Client: My target is holo-[acyl-carrier-protein] synthase from an unclassified Candidatus Bipolaricaulota bacterium, possibly just one domain of it.

The target sequence is: MGHYKGGKAADCPLSRIGVDLVEVKRIHELLERYGDRFLQRFFSPAEVSYALAVPSPLREERLAARFAAKEAFIKALGKTVPLREVQVLKGERGAPSLEFRGKRYPVSLSHTRDLAVAVVLIPPGRSA

My starting design, a 63-residue minibinder, is: MDEEIREILKKLAKKAVADGSGATVEDLTPEEQKKFVEYVETAAEEGNPEFIKELLKLIKELA

Computed backbone of the complex, before any changes:
């Protein structure tokens, strides 16, 4: 018999860290196959507007970075939530910020033409 | 960026490449995790992209 412990992602005494990578070509493929359904499922209207303000391939790079940030948040949180509710916005001085249900979380992200990476923190004592 | 953070980034990049879409910090010691969290919090607050750009560079070098 294996051991079982109830999961307790809330009330962690240390910050939780999420890291995620997204290939830009995967975003391109999802847009080709699903179009607006992909966008509406995974991004807020504000994020869609931000991505669509530029042409491909920069559009896909913007989406990949946001998608990586959302996935990194899920990993740090330890449970699945609707990704369109995890908003990656521009904060002060143009740096990215991540918001979920009225709370902001530290995020860093970077991308090239082919890859995006993000790191998200959930500080100690916070439950999403 | 100091050398401890750079070593942590190398560990993360290696794990990310091996696992495909993501990496975990479970392979970091508690001391490494604390140092990385403090660095990332400061970087995010200041809007300093140095570490995340370096992480991306390391990942691409390993791929």
């Amino acid at each position: 018999m294996g051991h079982y412990k109830g999961g307790k992602a809330a009330d962690c005494p240390l910050s939780r860290i999420g890291v995620d990578l997204v290939e830009v070509k995967r975003i391109h493929e999802l847009l080709e196959r699903y179009g607006d359904r992909f966008l509406q499922r995974f991004f807020s209207p504000a994020e869609v507007s931000y991505a669509l303000a530029v042409p491909s391939p920069l559009r896909e790079e913007r989406l990949a970075a946001r998608f990586a940030a959302k996935e990194a948040f899920i990993k740090a949180l330890g449970k699945t939530v609707p990704l369109r509710e995890v908003q990656v916005l521009k904060g002060e001085r143009g740096a990215p910020s991540l918001e979920f249900r009225g709370k902001r979380y530290p995020v860093s992200l970077s991308h090239t033409r082919d890859l995006a990476v993000a790191v998200v923190l959930i500080p100690p004592g916070r439950s999403a | 960026m100091d050398e401890e953070i750079r070593e942590i980034l190398k560990k993360l990049a290696k794990k990310a490449v091996a696992d495909g879409s993501g990496a975990t910090v479970e392979d970091l010691t508690p001391e490494e995790q604390k140092k990385f969290v403090e660095y990332v919090e400061t970087a995010a607050e200041e809007g300093n992209p140095e570490f995340i750009k370096e992480l991306l560079k390391l990942i691409k070098e390993l791929a």

Where does it sit?

Consultant: Mostly across the target's strands, around Ile17 to Leu21 and Ser108 to Leu121, using its second and third helices and a loop. All structures and binding effects here are computed, and none is measured. Each mutant is compared with the template, meaning the best design so far.

Client: Take S21F with L56F. Binder Ser21 makes a backbone hydrogen bond with target Leu21, and Leu56, on the third helix, lies against target Ser110, His111, Thr112, Leu115 and Val117.

Consultant: The pair is predicted to impair binding severely. No reliable bound arrangement emerges. Either ring could crowd the interface, but their effects can't be separated.

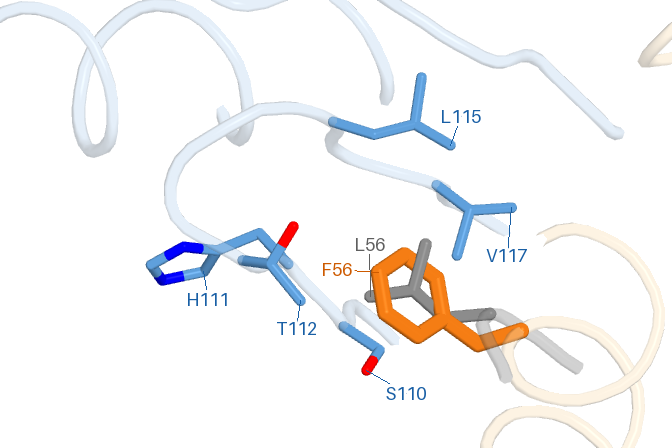
L56F near target Ser110, His111, Thr112, Leu115 and Val117, with the old side chain gray, the new one orange and target residues blue. Throughout, dashed lines are the polar contacts of just the one model drawn; some don't hold up in repeat predictions, and the text doesn't count them.

Client: What about V37Y, on the second helix? Val37 touches target Ser15, Ile17 and Leu121.

Consultant: This change is predicted to improve binding, and the mutant becomes the template. Tyr37 meets the same residues, although binder Glu41 loses its hold on target Leu121. The broad ring probably covers this largely hydrophobic patch better than valine does.

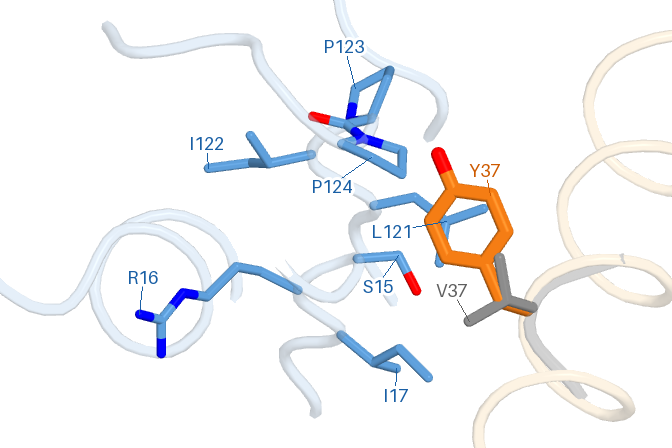
V37Y among target Ser15, Arg16, Ile17 and Leu121 to Pro124.

Client: And S21R, F51L and K60E? Ser21 has its backbone bond, Phe51 rests on target Ser108 and Val119, and Lys60 forms a salt bridge with target Asp114.

Consultant: Together they are predicted to impair binding greatly, leaving no dependable pose. Glutamate might be repelled by Asp114, though the other changes could matter as much.

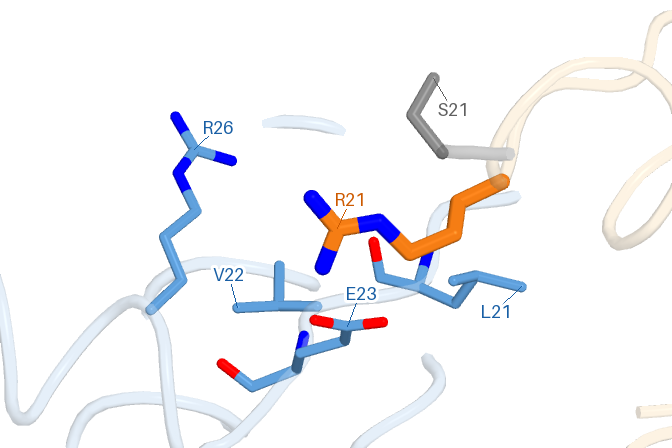
S21R, overlaid on the earlier design's pose, beside target Leu21, Val22, Glu23 and Arg26.

Client: Suppose we combine Y37M and K60R. Tyr37 covers target Ser15, Ile17 and Leu121, while Lys60 pairs with target Asp114.

Consultant: That mutant is predicted to impair binding sharply. Met37 leaves Ile17 and reaches target Pro123 and Pro124. Arg60 touches target Thr112 but makes no salt bridge, so keeping a charge doesn't guarantee keeping its partner. Either loss may contribute.

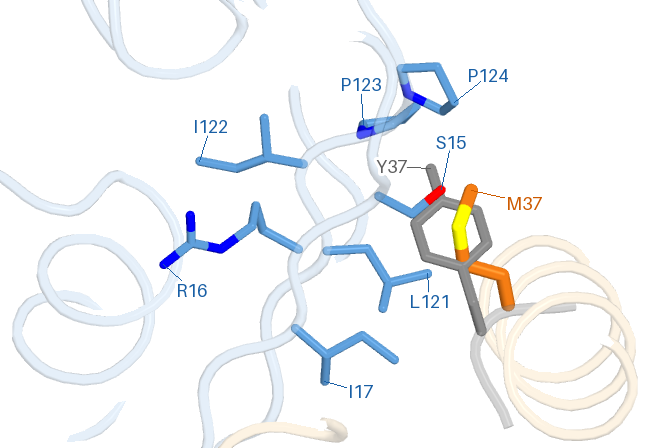
Y37M with target Ser15, Arg16, Ile17 and Leu121 to Pro124.

Client: How do F36L and A63R fare? Phe36 sits on target Ile17, and Ala63, at the binder's C-terminus, has no steady partner.

Consultant: They are predicted to improve binding, so both enter the template. Leu36 still meets Ile17, while Arg63 forms a salt bridge with target Glu23 and leans on Leu115. Binder Tyr37 lets go of target Ser15. Arginine's reach and charge plausibly help, but neither change is tested alone.

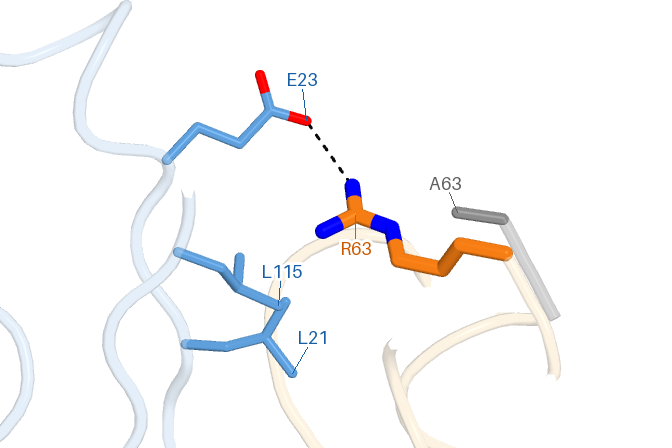
A63R near target Leu21, Glu23 and Leu115.

Client: Consider A44S with L56F. Ala44 touches target Pro106, and Leu56 occupies the target patch of Ser110 to Thr112, Leu115 and Val117.

Consultant: Here the changes are predicted to impair binding heavily. Ser44 only grazes target Ser108, and Phe56 loses Ser110. Contacts with target Ile17, Val119 and Asp114 also slip elsewhere, suggesting that the binder sits less snugly overall.

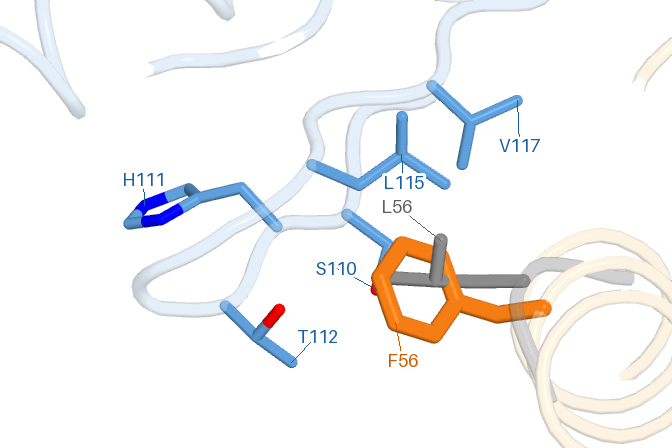
L56F against target Ser110, His111, Thr112, Leu115 and Val117.

Client: What does I52S do alone? Ile52, on the third helix, spans target Ser108 to Ser110 and Val117 to Val119.

Consultant: It is predicted to impair binding drastically. Ser52 hydrogen-bonds to target Ser108 and the Leu109 backbone, but no longer reaches Ser110 or Val117 to Val119. The new polar bonds apparently cannot replace a nonpolar side chain buried across both strands.

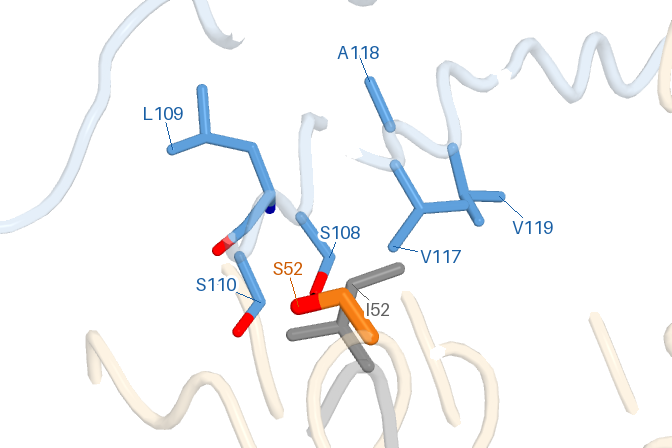
I52S over target Ser108 to Ser110 and Val117 to Val119.

Client: How about Q33I and L56G? Gln33 brushes target Leu14 and Ile17, and Leu56 fills the patch around target Val117.

Consultant: This pair is predicted to impair binding by a wide margin. Ile33 settles against Leu14, but Gly56 only skims target Leu115 and Val117, and other contacts loosen. Glycine probably leaves a cavity and may destabilize the helix.

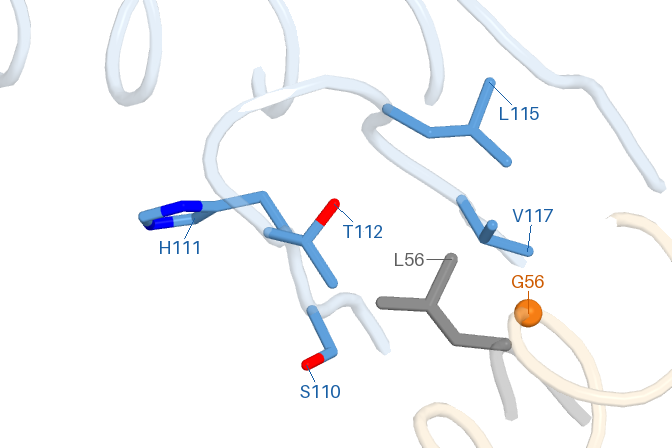
L56G beside target Ser110, His111, Thr112, Leu115 and Val117.

Client: Try E26S, E31P and L36M. Neither glutamate touches the target steadily, while Leu36 contacts target Ile17.

Consultant: The combination is predicted to impair binding. Met36 keeps Ile17, and Ser26 and Pro31 find no partner. Binder Tyr37 trades target Ile17 for Ser15, and Leu56 loses target Thr112. Those small shifts don't reveal which change is responsible.

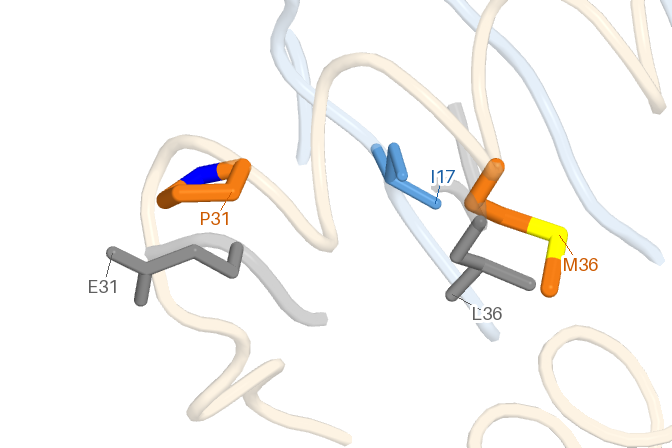
L36M and E31P, shown with target Ile17.

Client: What of V25Y with E31Y? Val25, in the binder's loop, touches target Ile17, and Glu31 has no regular contact.

Consultant: These too are predicted to impair binding. Tyr25 keeps Ile17 and adds target Val19, while Tyr31 stays clear of the interface. The contacts don't explain the decline.

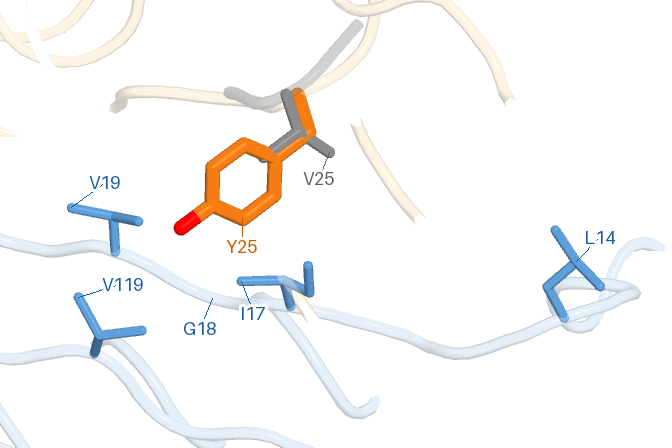
V25Y near target Leu14, Ile17, Gly18, Val19 and Val119.

Client: And Q33L with L56R? Gln33 lightly meets target Leu14 and Ile17, and Leu56 nestles beside target Leu115 and Val117.

Consultant: They are predicted to impair binding severely, with no trustworthy placement for the binder. Burying arginine's charge is a likely cause, though this mutant doesn't isolate it.

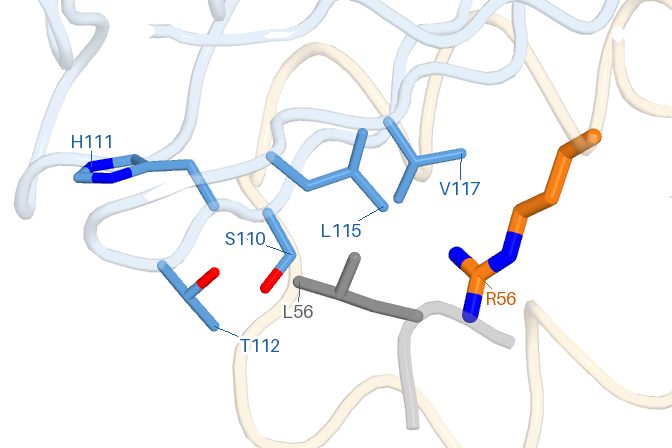
L56R, overlaid on the earlier design's pose, with target Ser110, His111, Thr112, Leu115 and Val117.

Client: Take G22L, A44S and R63K. Gly22 skims target Val19 to Leu21 and Lys75, Ala44 touches target Pro106, and Arg63 engages target Glu23 and Leu115.

Consultant: The three are predicted to impair binding greatly. Leu22 makes a backbone hydrogen bond to Lys75, and Lys63 keeps both partners, but Ser44 only brushes target Pro106 and Val107. That weaker packing may matter, as may losing glycine's flexibility in the loop.

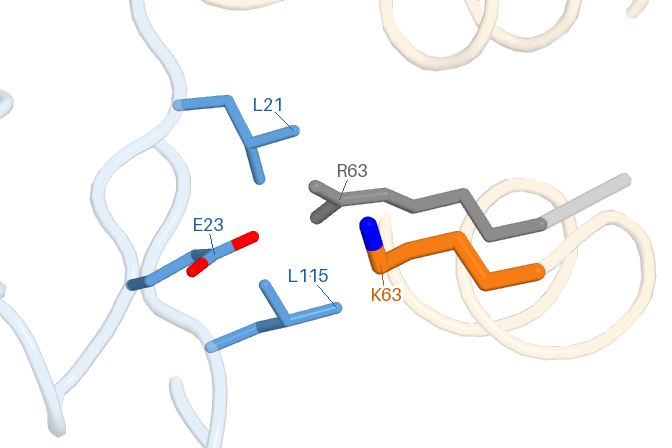
R63K with target Leu21, Glu23 and Leu115.

Client: What happens with A23I, V40S and E41L? Binder Ala23 grazes target Val19 and Lys75, Val40 contacts target Val119 and Leu121, and Glu41 is only loosely against Leu121.

Consultant: The set is predicted to improve binding and becomes the template. Ile23 lies along target Val19, Asp20 and Leu21, its backbone hydrogen-bonding to Lys75. Leu41 covers target Pro106 and Leu121, Ser40 keeps only Leu121, and binder Val25 gains target Val19. Added nonpolar coverage probably helps, though no single change can claim the credit.

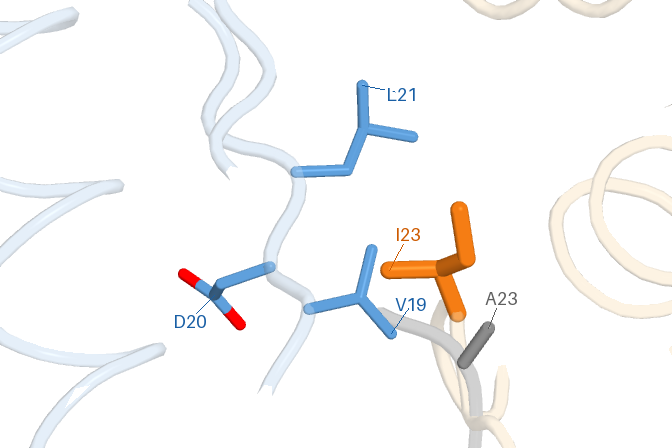
A23I along target Val19, Asp20 and Leu21.

Client: How about K53Y and R63K? Lys53 just reaches target Ser110, while Arg63 pairs with target Glu23 and touches Leu115.

Consultant: This mutant is predicted to impair binding. Tyr53 is no more engaged, Lys63 keeps Leu115 without the salt bridge, and binder Val25 and Tyr37 lose contacts. Since lysine held that bridge in the earlier mutant, it may simply be a less reliable partner than arginine.

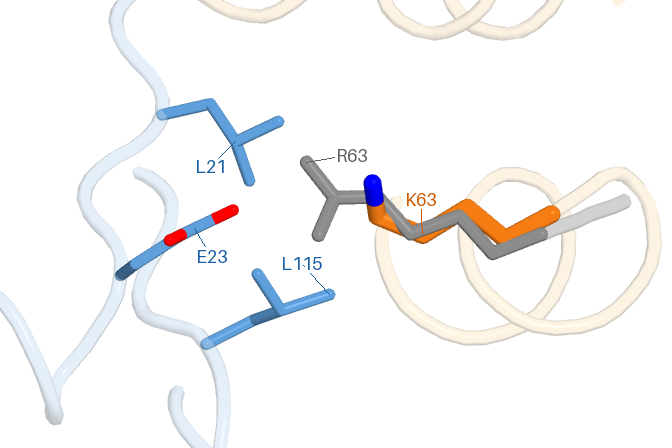
R63K beside target Leu21, Glu23 and Leu115.

Client: Consider L41Y, L56F and R63Y. Leu41 rests on target Pro106 and Leu121, Leu56 fills its patch beside target Ser110, and Arg63 bridges to target Glu23.

Consultant: Collectively they are predicted to impair binding markedly. Tyr41 keeps its partners, Tyr63 replaces the salt bridge with a hydrogen bond, and Phe56 again loses Ser110. Binder Ile23 also parts from target Asp20, Leu21 and Lys75. The rings may push the binder out of position.

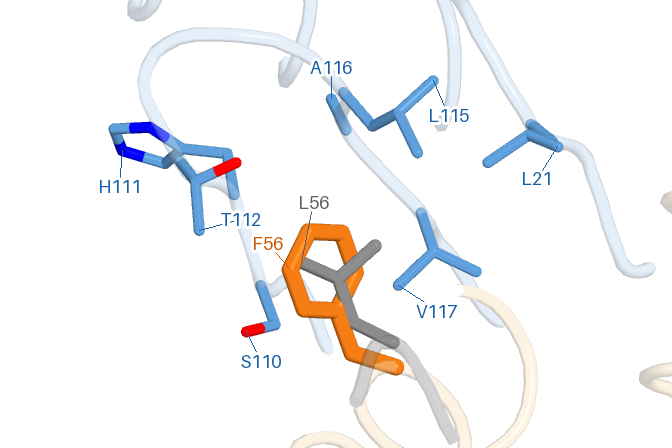
L56F among target Leu21, Ser110 to Thr112 and Leu115 to Val117.

Client: What about L55Q by itself? Leu55, on the third helix, touches target Val117.

Consultant: It is predicted to impair binding profoundly, and no convincing complex forms. A polar amide probably suits this hydrophobic spot poorly, and the leucine may also support the binder's own core.

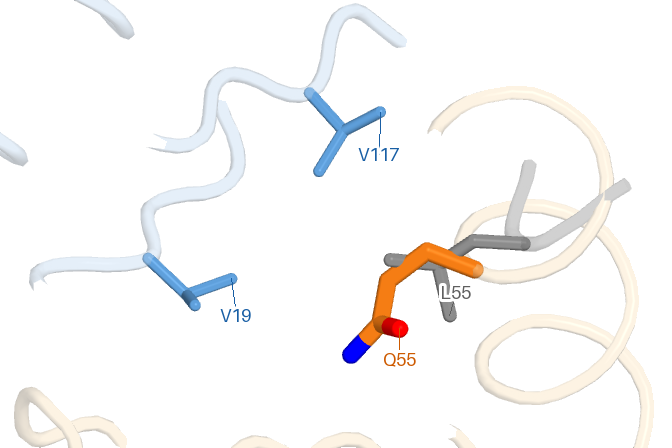
L55Q near target Val19 and Val117.

Client: And S40L, I52V and K60Q? Ser40 meets target Leu121, Ile52 spans target Ser108 to Ser110 and Val117 to Val119, and Lys60 contacts target Thr112 and Asp114.

Consultant: They are predicted to leave binding about the same, so the template stays. Leu40 keeps Leu121, and Val52 loses only Ala118. Gln60 gives up the salt bridge but hydrogen-bonds to Thr112 and touches target Leu115. Binder Val25 and Phe51 lose contacts. Valine seems to preserve the nonpolar cover that serine could not, although gains and losses may be cancelling.

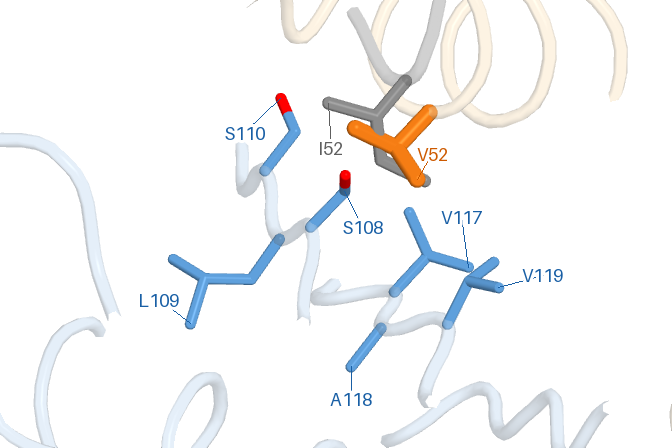
I52V over target Ser108 to Ser110 and Val117 to Val119.

Client: What does L56R do alone? Leu56 still lies against target Ser110 to Thr112, Leu115 and Val117.

Consultant: That single change is predicted to impair binding severely, with no credible pose. Alongside the phenylalanine and glycine mutants, it suggests this patch needs a nonpolar side chain of about leucine's size and shape.

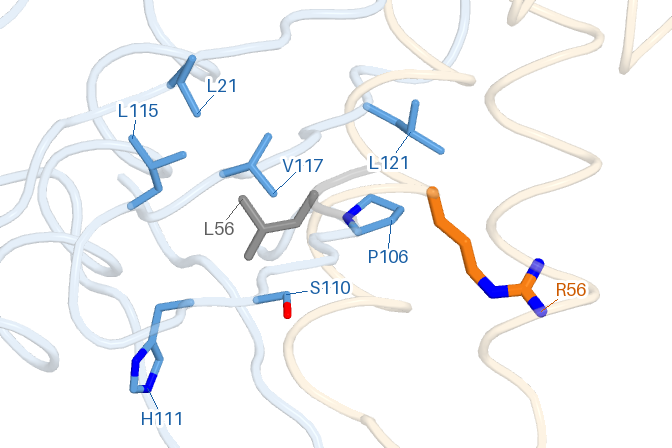
L56R, overlaid on the earlier design's pose, with target Leu21, Pro106, Ser110, His111, Leu115, Val117 and Leu121.

Client: Suppose we make Y37L, K53F and L55W. Tyr37 now covers target Arg16, Ile17, Leu121 and Ile122, Lys53 brushes target Ser110, and Leu55 touches target Val117.

Consultant: The trio is predicted to impair binding drastically, and the binder finds no reliable position. Leucine may cover too little at 37, or tryptophan may overfill 55, but the causes can't be separated.

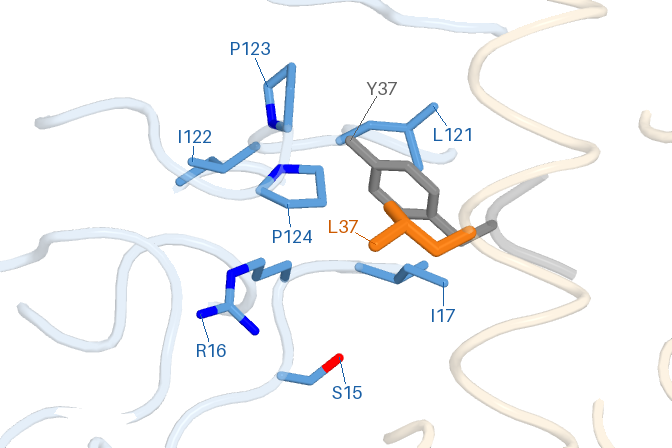
Y37L amid target Ser15, Arg16, Ile17 and Leu121 to Pro124.

Client: Which design comes out best overall?

Consultant: The template carrying A23I, F36L, V37Y, V40S, E41L and A63R. It is predicted to bind far better than the starting design, with a confidently modelled interface.

Its sequence is: MDEEIREILKKLAKKAVADGSGITVEDLTPEEQKKLYEYSLTAAEEGNPEFIKELLKLIKELR

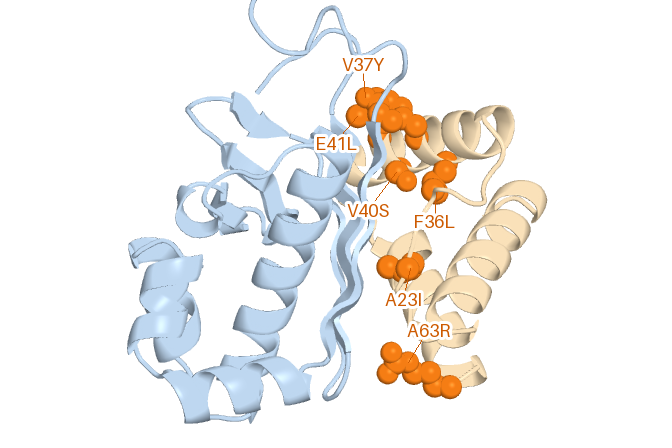
The final complex, with the target pale blue, the binder pale orange and side chains that differ from the start as orange spheres.

Client: So what does this target want from a binder?

Consultant: The predictions favor closely fitted nonpolar side chains across its strands. Binder Ile52, Leu55 and Leu56 carry the center, around target Val117, and a polar or charged replacement at any of them is enough for a large predicted loss. Valine appears tolerable at 52. Tyrosine is favored over valine at 37, covering target Ile17 and Leu121.

Evidence from combined changes also favors Ile23 along target Val19 to Leu21, Leu41 and Ala44 against target Pro106, and Arg63 reaching target Glu23. Position 40 seems to accept serine or leucine, and the salt bridge from 60 appears dispensable when glutamine takes over. Avoid burying polar groups in the center, and be wary of rings at 55 or 56, glycine at 56, serine at 44 and bulky residues at 21 or 22, all of which appear only in mutants predicted to bind much worse.